# Reading a Nanobody Interface, Round by Round

The target, a putative Se/S carrier protein-like domain-containing protein from Bacillota (possibly just one domain of it): MELYIITFKHGSYAVAAYNKLQGYGVRNIRASQTPFSIKGECDMCIKAYGQDTLDIVLDECKGRYPVSNVYQEVNENSRTYYRLLS

The starting binder, a 125-residue nanobody: EVQLQASGGGFVQPGGSLRLSCAASGYTSSIKYMGWFRQAPGKEREFVSAIYTGSSGSTYYADSVKGRFTISRDNSKNTVYLQMNSLRAEDTATYYCAPARRLSELFPPEEAKYWGQGTQVTVSS

Here is the predicted structure of the unmutated complex.
């Protein structure tokens, strides 16, 4: 299952969005510290597990919680890195 | 425009079961959720359950119905069901179904679309 990182214009948006999504009962999301290897992002993000979950999170944030970027976690040859999708 | 028809209500004793149906027609490919709501006399409409129409089929339930109600859909995905078990007097209400394009449109219910006429569920001795 793919892991996506959704970053926000401010860390407070990540927390607010996460709490709202949890209140609706959305599963397969985590509020988490933004991976240290992702530079230039606020310290808090949402992790979404799977494509459908990513779509749900982005739909709910549109017009409400300013998303900064979306990354996909890539695991290759014992390395983990984050590919910018938007 | 999406048209929704709720049916399957009735009278049942406490502890009984009912299955509600919601048939959708029209432009169904644009909706991402099908939701169930209810309204008892003198109360505001409240969210009951919803199902995501995408491949995950994720389901959502109000705390008051978790473990007792199950939302599902048929193979064509044009009909959504609400199986209501262990019914209580507090479940007495008119039940409505509505489509949504995102989950937040199910909250708050006063902005619901295509509410139409509901189906009455009465739980009494």
């Amino acid at each position: 299952m793919e892991l996506y990182i959704i970053t926000f214009k401010h860390g407070s948006y990540a927390v607010a969005a996460y709490n709202k999504l949890q209140g609706y009962g959305v599963r397969n999301i985590r509020a988490s510290q933004t991976p240290f290897s992702i530079k230039g992002e606020c310290d808090m993000c949402i992790k979404a597990y799977g494509q459908d979950t990513l779509d749900i999170v982005l739909d709910e944030c549109k017009g409400r919680y300013p998303v900064s970027n979306v990354y996909q976690e890539v695991n290759e040859n014992s390395r983990t890195y984050y590919r910018l999708l938007s | 425009e999406v048209q929704l028809q709720a049916s399957g209500g009735g009278f049942v004793q406490p502890g009984g079961s009912l299955r509600l149906s919601c048939a959708a027609s029209g432009y169904t490919s644009s909706i991402k959720y099908m939701g169930w709501f209810r309204q008892a006399p003198g109360k505001e409409r409240e969210f009951v359950s919803a199902i995501y129409t995408g491949s995950s089929g994720s389901t959502y339930y109000a705390d008051s119905v978790k473990g007792r109600f199950t939302i599902s859909r048929d193979n064509s995905k044009n009909t959504v069901y609400l199986q209501m078990n262990s019914l209580r007097a507090e479940d007495t209400a008119t039940y409505y179904c509505a489509p949504a394009r995102r989950l937040s449109e199910l909250f708050p219910p006063e902005e619901a679309k295509y509410w139409g006429q509901g189906t009455q569920v009465t739980v009494s001795s």

The site includes helical target residues Tyr24, Asp52, Asp55, Ile56, Asp59 and Glu60, and loop residues Gly25, Val26 and Arg64. The binder reaches this largely acidic surface with its three CDR loops and framework Tyr60. Numbering is sequential along each chain, without an antibody scheme.

All structures and binding outcomes here are computed predictions, not experimental measurements. Each round alters the parent sequence, meaning the best design so far.

## Round 1

Q: Binder Leu103, in CDR3, rests against target Tyr24 and hydrogen-bonds through its backbone to Glu60. What does isoleucine in its place do?

A: The variant ranks about level, so the parent stays. Ile103 keeps both contacts and also leans on Glu60. The similar size and hydrophobicity of the two isomers probably make them interchangeable here.

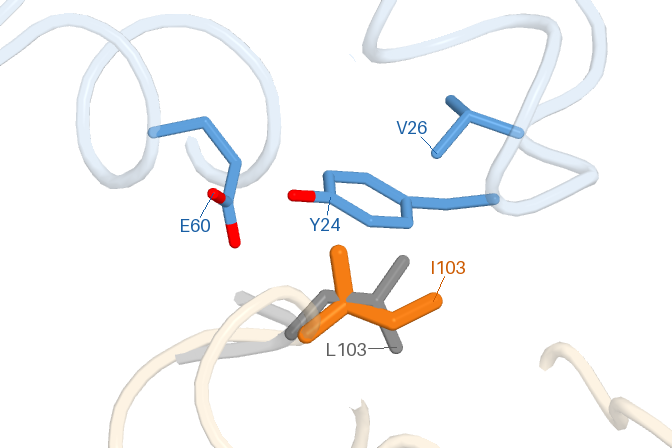
Isoleucine (orange) in place of Leu103 (gray), with target Tyr24, Val26 and Glu60 (blue). Throughout, dashed lines are the polar contacts of just the one model drawn; some don't hold up in repeat predictions, and the text doesn't count them.

## Round 2

Q: Binder Ser104, in CDR3, touches target Tyr24 and hydrogen-bonds to Glu60. How does arginine in its place fare?

A: Predicted binding is essentially unchanged, and serine stays. Arg104 bonds to the backbone of target Glu60 and Lys62, but approaches the like-charged Arg64, while binder Arg102 loses its bonds to the target backbone. Gains and losses seem to cancel.

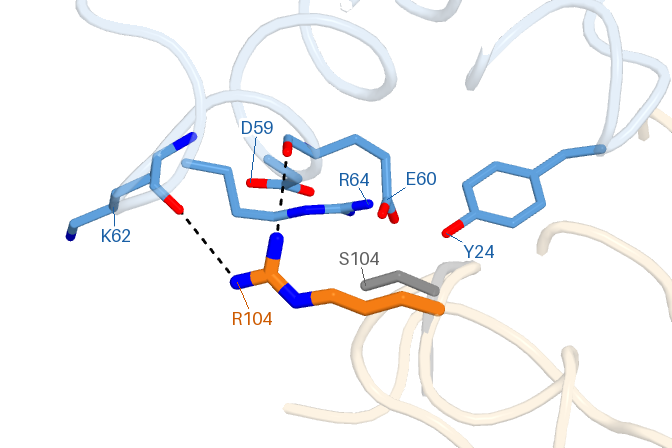
Arginine in place of Ser104, with target Glu60, Lys62 and Arg64.

## Round 3

Q: Binder Gly54, in CDR2, grazes target Asp52, and Pro108, in CDR3, has no lasting contact. What follows from arginine in place of Gly54 together with histidine in place of Pro108?

A: Predicted affinity increases, and both replacements enter the parent sequence. Arg54 only brushes target Asp52, and His108 only brushes Tyr24. Positive charge near an acidic surface could help, as could freeing the loop from proline, but neither replacement can be credited separately.

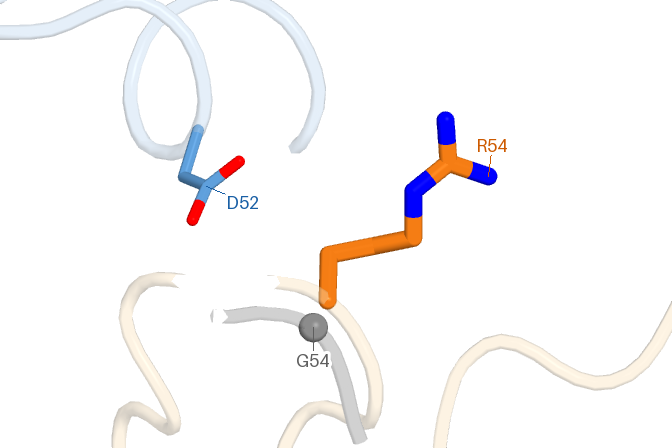
Arginine in place of Gly54, with target Asp52.

## Round 4

Q: Binder Ser55, in CDR2, hydrogen-bonds to target Asp52 through side chain and backbone. What about phenylalanine in its place?

A: Predicted binding is weaker, so serine stays. Phe55 lies against target Gln51 and Asp52 without those bonds. New polar contacts elsewhere, including a salt bridge from binder Lys32 to target Asp55, apparently cannot offset a bulky, nonpolar ring beside a carboxylate.

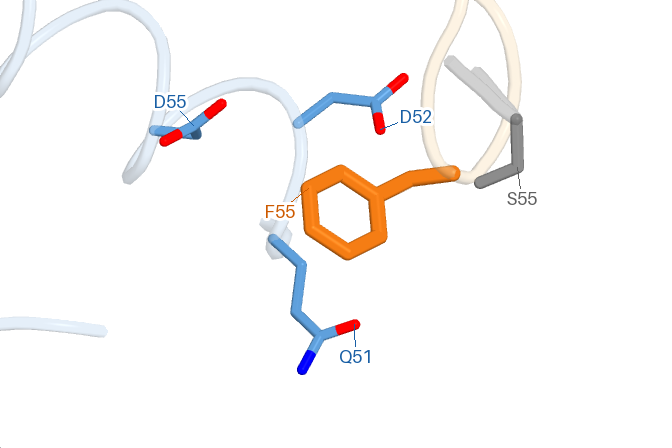
Phenylalanine in place of Ser55, with target Gln51, Asp52 and Asp55.

## Round 5

Q: Binder Tyr33, in CDR1, makes only glancing contact with target Ile56. What happens with isoleucine in its place?

A: The variant ranks far lower and is dropped. Ile33 has no lasting target contact, and binder Tyr52, Ser55 and Ser56 each lose some hold on target Asp52. This suggests that the tyrosine supports the neighboring CDR2 loop.

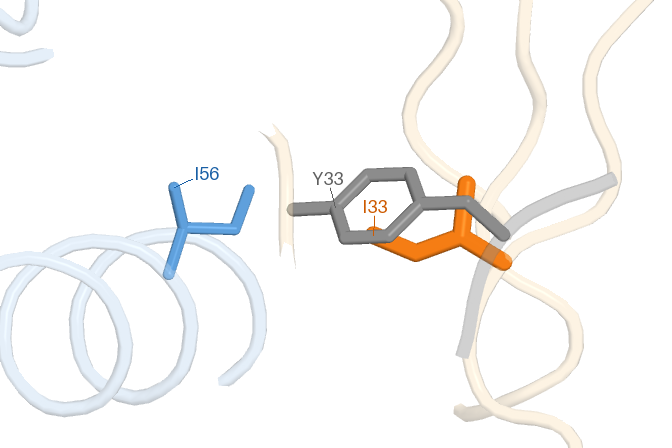
Isoleucine in place of Tyr33, with target Ile56.

## Round 6

Q: Binder Thr53, in CDR2, makes no sustained contact with the target. How does leucine in its place compare?

A: The calculation favors it, and Leu53 is carried forward. It also stays clear of the target, and binder Ser55 loses its backbone bond to target Asp52. The contacts do not explain the gain.

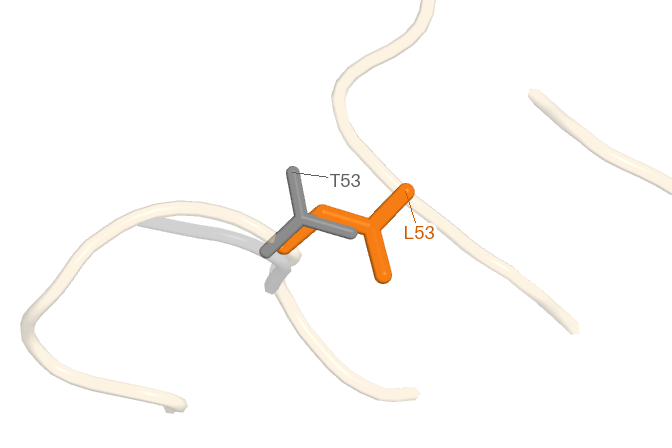
Leucine in place of Thr53, with no target residue close enough to draw.

## Round 7

Q: Binder Tyr52, in CDR2, lies against target Asp52 and Ile56. What does glutamine in its place do?

A: Predicted affinity decreases sharply, and tyrosine stays. Gln52 merely skims target Ile56. A flexible, polar side chain probably cannot cover this hydrophobic spot as a broad ring does.

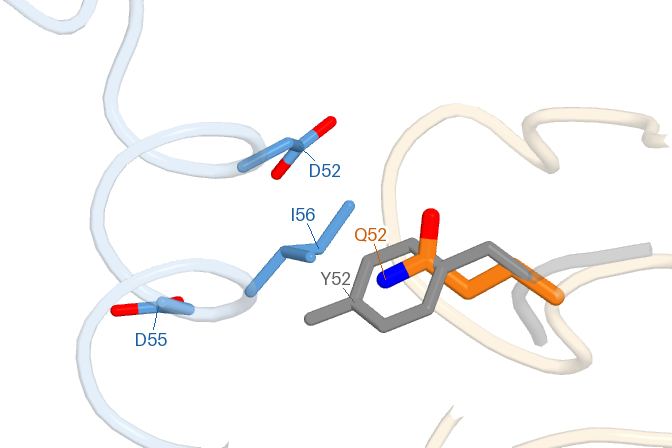
Glutamine in place of Tyr52, with target Asp52, Asp55 and Ile56.

## Round 8

Q: Binder Arg102, in CDR3, hydrogen-bonds to the backbone of target Asp59 and Lys62, touches Asp59 and Glu60, and sits near Arg64. How does asparagine in its place fare?

A: Predicted binding is stronger, and Asn102 joins the parent sequence. It touches target Asp59 and hydrogen-bonds to Arg64. Binder Ser104 and His108 gain hydrogen bonds to target Tyr24, though some packing elsewhere is lost. Trading repulsion from Arg64 for a bond to it is the likely benefit.

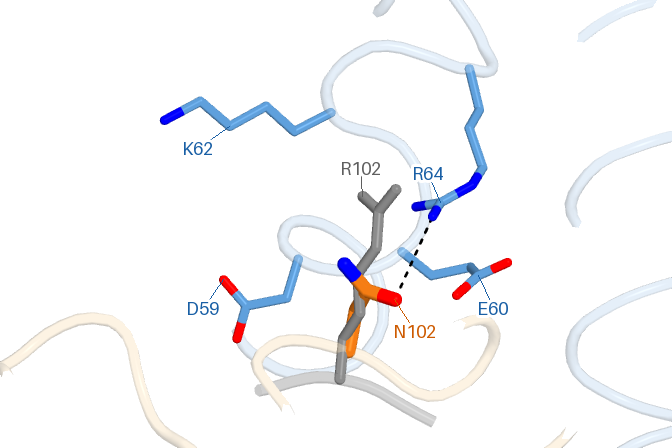
Asparagine in place of Arg102, with target Asp59, Glu60, Lys62 and Arg64.

## Round 9

Q: Binder Ser55 now hydrogen-bonds to target Asp52 through its side chain only. What follows from aspartate in its place?

A: The ranking hardly moves, so serine stays. The aspartate bonds to target Asp52 through its backbone instead. Given the phenylalanine result, small size and polarity may matter more here than charge.

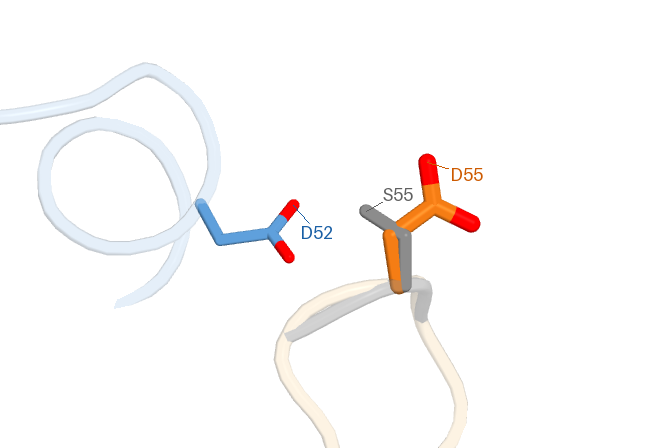
Aspartate in place of Ser55, with target Asp52.

## Round 10

Q: Binder Phe107, in CDR3, sits against target Tyr24. What is the effect of glutamine in its place?

A: The calculation strongly disfavors it, and phenylalanine stays. Gln107 still meets target Tyr24, but binder His108 loses its hydrogen bond there. Despite added packing from binder Tyr60 and Ser104, an amide seems a poor substitute for contact between aromatic rings.

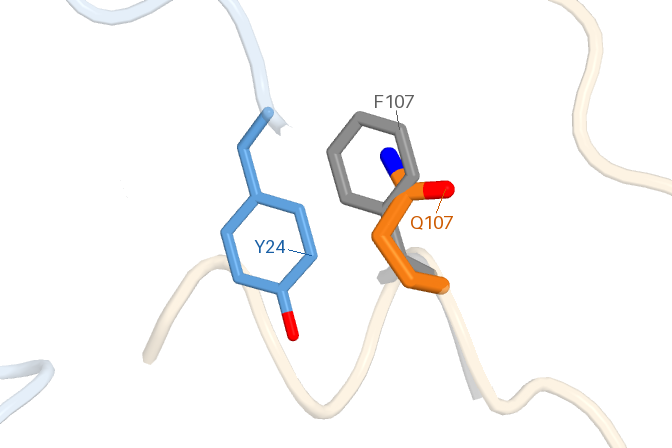
Glutamine in place of Phe107, with target Tyr24.

## Round 11

Q: Binder Tyr33 lightly touches target Ile56. What about glycine in its place?

A: The variant ranks much lower and is discarded. No reliable bound arrangement emerges, so its contacts cannot be read. Removing the side chain plausibly takes away support for the binding loops.

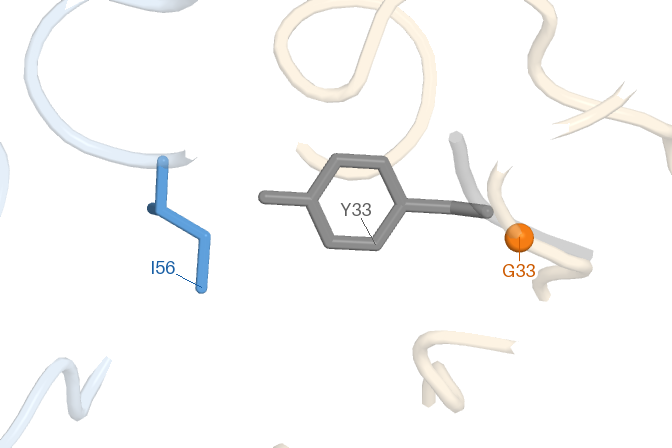
Glycine in place of Tyr33, with target Ile56.

## Round 12

Q: Binder Asn102 touches target Asp59 and hydrogen-bonds to Arg64. How does tryptophan in its place compare?

A: Predicted binding is much weaker, so asparagine stays. Trp102 only grazes target Asp59, Glu60 and Arg64. Binder Ser104 gains a bond to Arg64, but it and His108 lose theirs to target Tyr24. The large ring appears ill-suited to this charged patch.

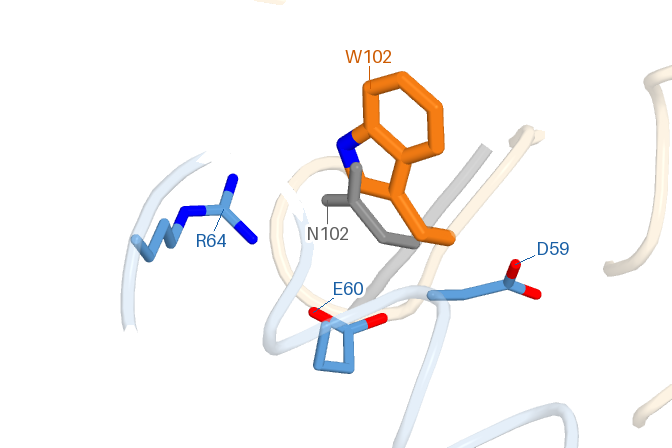
Tryptophan in place of Asn102, with target Asp59, Glu60 and Arg64.

## Round 13

Q: Binder Leu106, in CDR3, has no persistent target contact. What does alanine in its place do?

A: The variant ranks higher and becomes the parent sequence. Ala106 also stays off the target, but binder Glu111 gains a salt bridge to target Arg64. The smaller side chain may let CDR3 settle so that these charges meet.

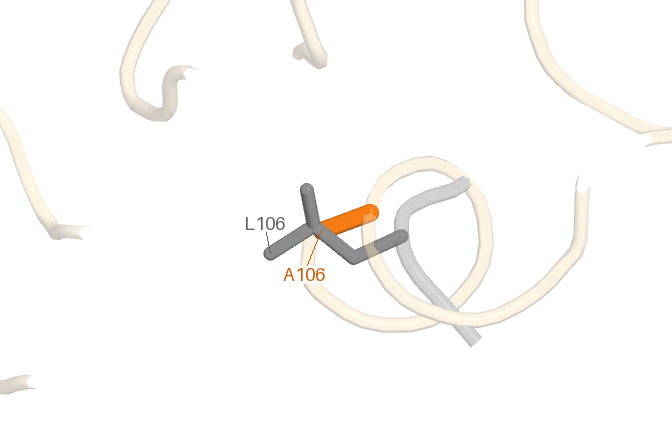
Alanine in place of Leu106, with no target residue close enough to draw.

## Round 14

Q: Binder Leu103 and Phe107 both touch target Tyr24, and the Leu103 backbone bonds to Glu60. What happens with asparagine in place of Leu103 and tryptophan in place of Phe107?

A: Predicted affinity decreases steeply, and neither is kept. The complex cannot be modelled with confidence. Lost hydrophobicity at 103, extra bulk at 107, or both could be responsible.

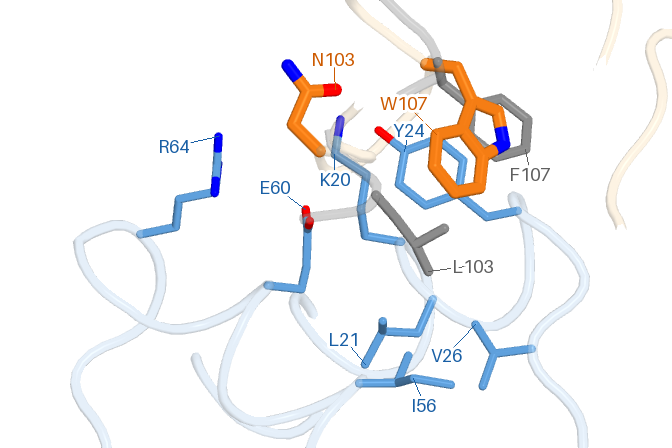
Asparagine in place of Leu103 and tryptophan in place of Phe107, laid onto the parent's pose, with target Leu21, Tyr24, Val26 and Glu60.

## Round 15

Q: The same binder pair flanks target Tyr24. What about phenylalanine in place of Leu103 and leucine in place of Phe107?

A: The swap ranks far lower and is set aside. The binder shifts, with Phe103 meeting target Leu21, Tyr24, Val26, Ile56, Asp59 and Glu60, and Leu107 touching Tyr24. New framework contacts form, but binder Lys32 loses its salt bridge to target Asp59, and binder Tyr52 leaves Asp52 and Ile56. The ring may find room only at the expense of these anchors, though this round cannot separate the replacements.

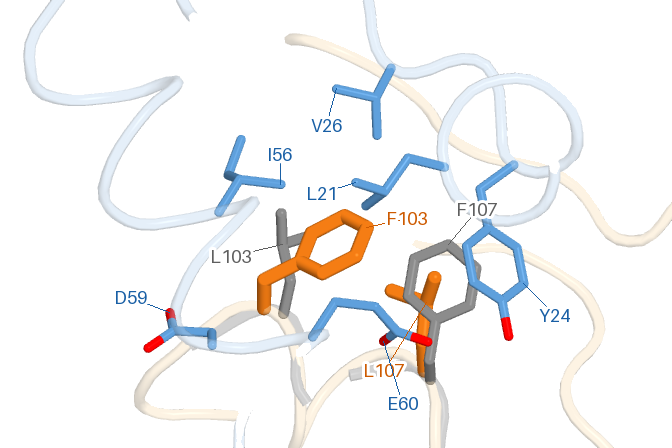
Phenylalanine in place of Leu103 and leucine in place of Phe107, with the old binder laid onto the new pose beside target Leu21, Tyr24, Val26 and Ile56.

## Round 16

Q: Binder Phe107 rests on target Tyr24. How does leucine in its place fare alone?

A: Predicted binding is weaker, and phenylalanine stays. Leu107 still touches target Tyr24 and costs less than glutamine did in an earlier parent. Hydrophobicity seems to do part of the job, and the flat ring the rest.

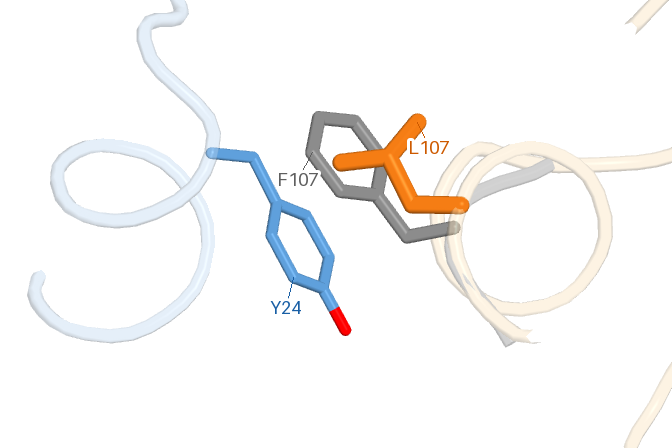
Leucine in place of Phe107, with target Tyr24.

## Round 17

Q: Binder Tyr33 sits at the fringe of target Ile56. What follows from leucine in its place?

A: The calculation disfavors it, though less severely than isoleucine or glycine, and tyrosine stays. Leu33 has no lasting target contact. Binder Tyr52 and Ser56 lose contacts with target Asp52, and Leu103 loses its backbone bond to Glu60. Leucine probably supplies only part of the ring's support for the loops.

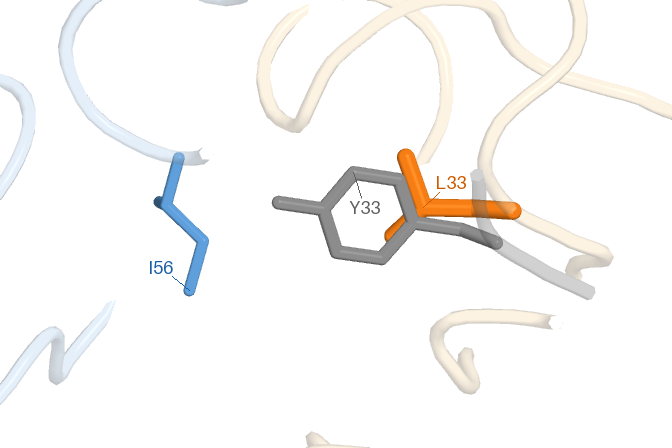
Leucine in place of Tyr33, with target Ile56.

## Round 18

Q: Binder Leu103 contacts target Tyr24 and Glu60. What does phenylalanine in its place do alone?

A: Predicted affinity decreases greatly, so leucine stays. The calculation finds no dependable binding position. Since isoleucine was tolerated, the ring is probably too large, and it may account for much of the loss in round 15.

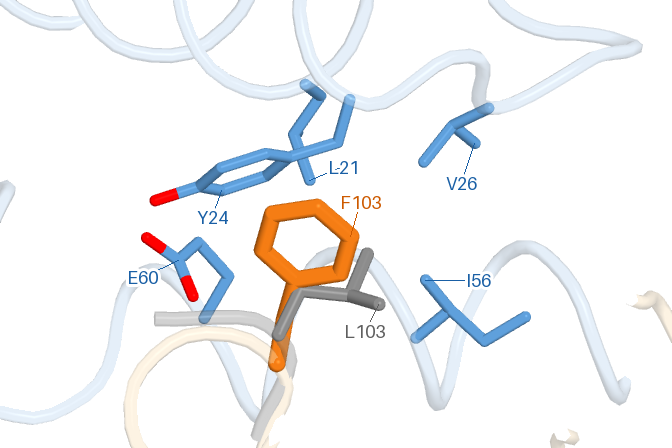
Phenylalanine in place of Leu103, laid onto the parent's pose, with target Leu21, Tyr24, Val26, Ile56 and Glu60.

## Round 19

Q: Binder Asn102 lies between target Asp59 and Arg64, hydrogen-bonding to the latter. How does arginine in its place fare in the current parent?

A: The variant ranks much lower, and asparagine stays. Arg102 recovers its bonds to the target backbone, and binder Lys32 and Tyr52 gain bonds to target Asp55. However, binder Glu111 loses its salt bridge to target Arg64, and Ser104 its bond to Tyr24. Placing a positive charge beside Arg64 likely costs more now that there is a bridge to disrupt.

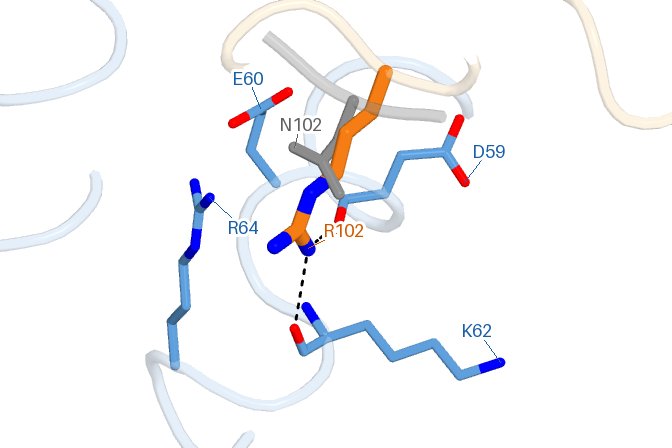
Arginine in place of Asn102, with target Asp59, Glu60, Lys62 and Arg64.

## The best design and what the target wants

The best design, from round 13: EVQLQASGGGFVQPGGSLRLSCAASGYTSSIKYMGWFRQAPGKEREFVSAIYLRSSGSTYYADSVKGRFTISRDNSKNTVYLQMNSLRAEDTATYYCAPARNLSEAFHPEEAKYWGQGTQVTVSS

It carries leucine in place of Thr53, arginine in place of Gly54, asparagine in place of Arg102, alanine in place of Leu106 and histidine in place of Pro108. It ranks far higher than the start, and its interface is predicted with confidence.

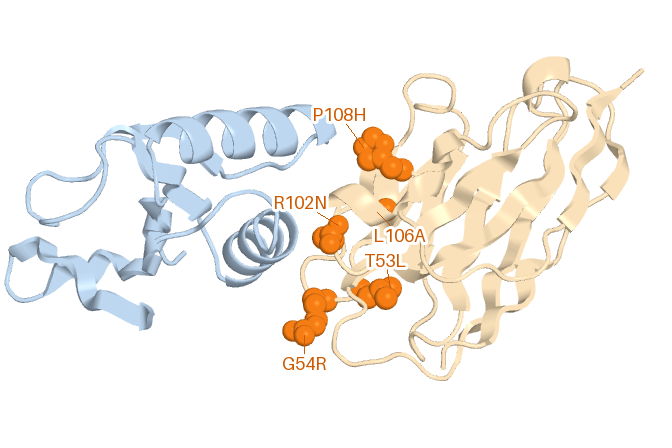
The whole final complex, with the target pale blue, the binder pale orange and the side chains that differ from the start as orange spheres.

Around target Tyr24, the predictions favor a medium-sized aliphatic residue at binder 103 and phenylalanine at 107, with Ser104 and His108 supplying hydrogen bonds. Binder 103 and 104 also hold target Glu60. Beside target Arg64, they favor a small, neutral amide at binder 102, accompanied by the Glu111 salt bridge.

At target Asp52 and Ile56, they favor tyrosine at binder 52 and a small polar residue at 55, alongside Ser56. Binder Lys32 pairs with target Asp59, and Tyr60 rests on Gly25 and Val26, though neither binder residue was varied. Positions with little direct contact matter too: the calculation prefers tyrosine at binder 33, leucine at 53 and alanine at 106.

The predictions argue against bulky rings at binder 55, 102 and 103, arginine at 102, and giving up the aromatic side chains at 33, 52 and 107.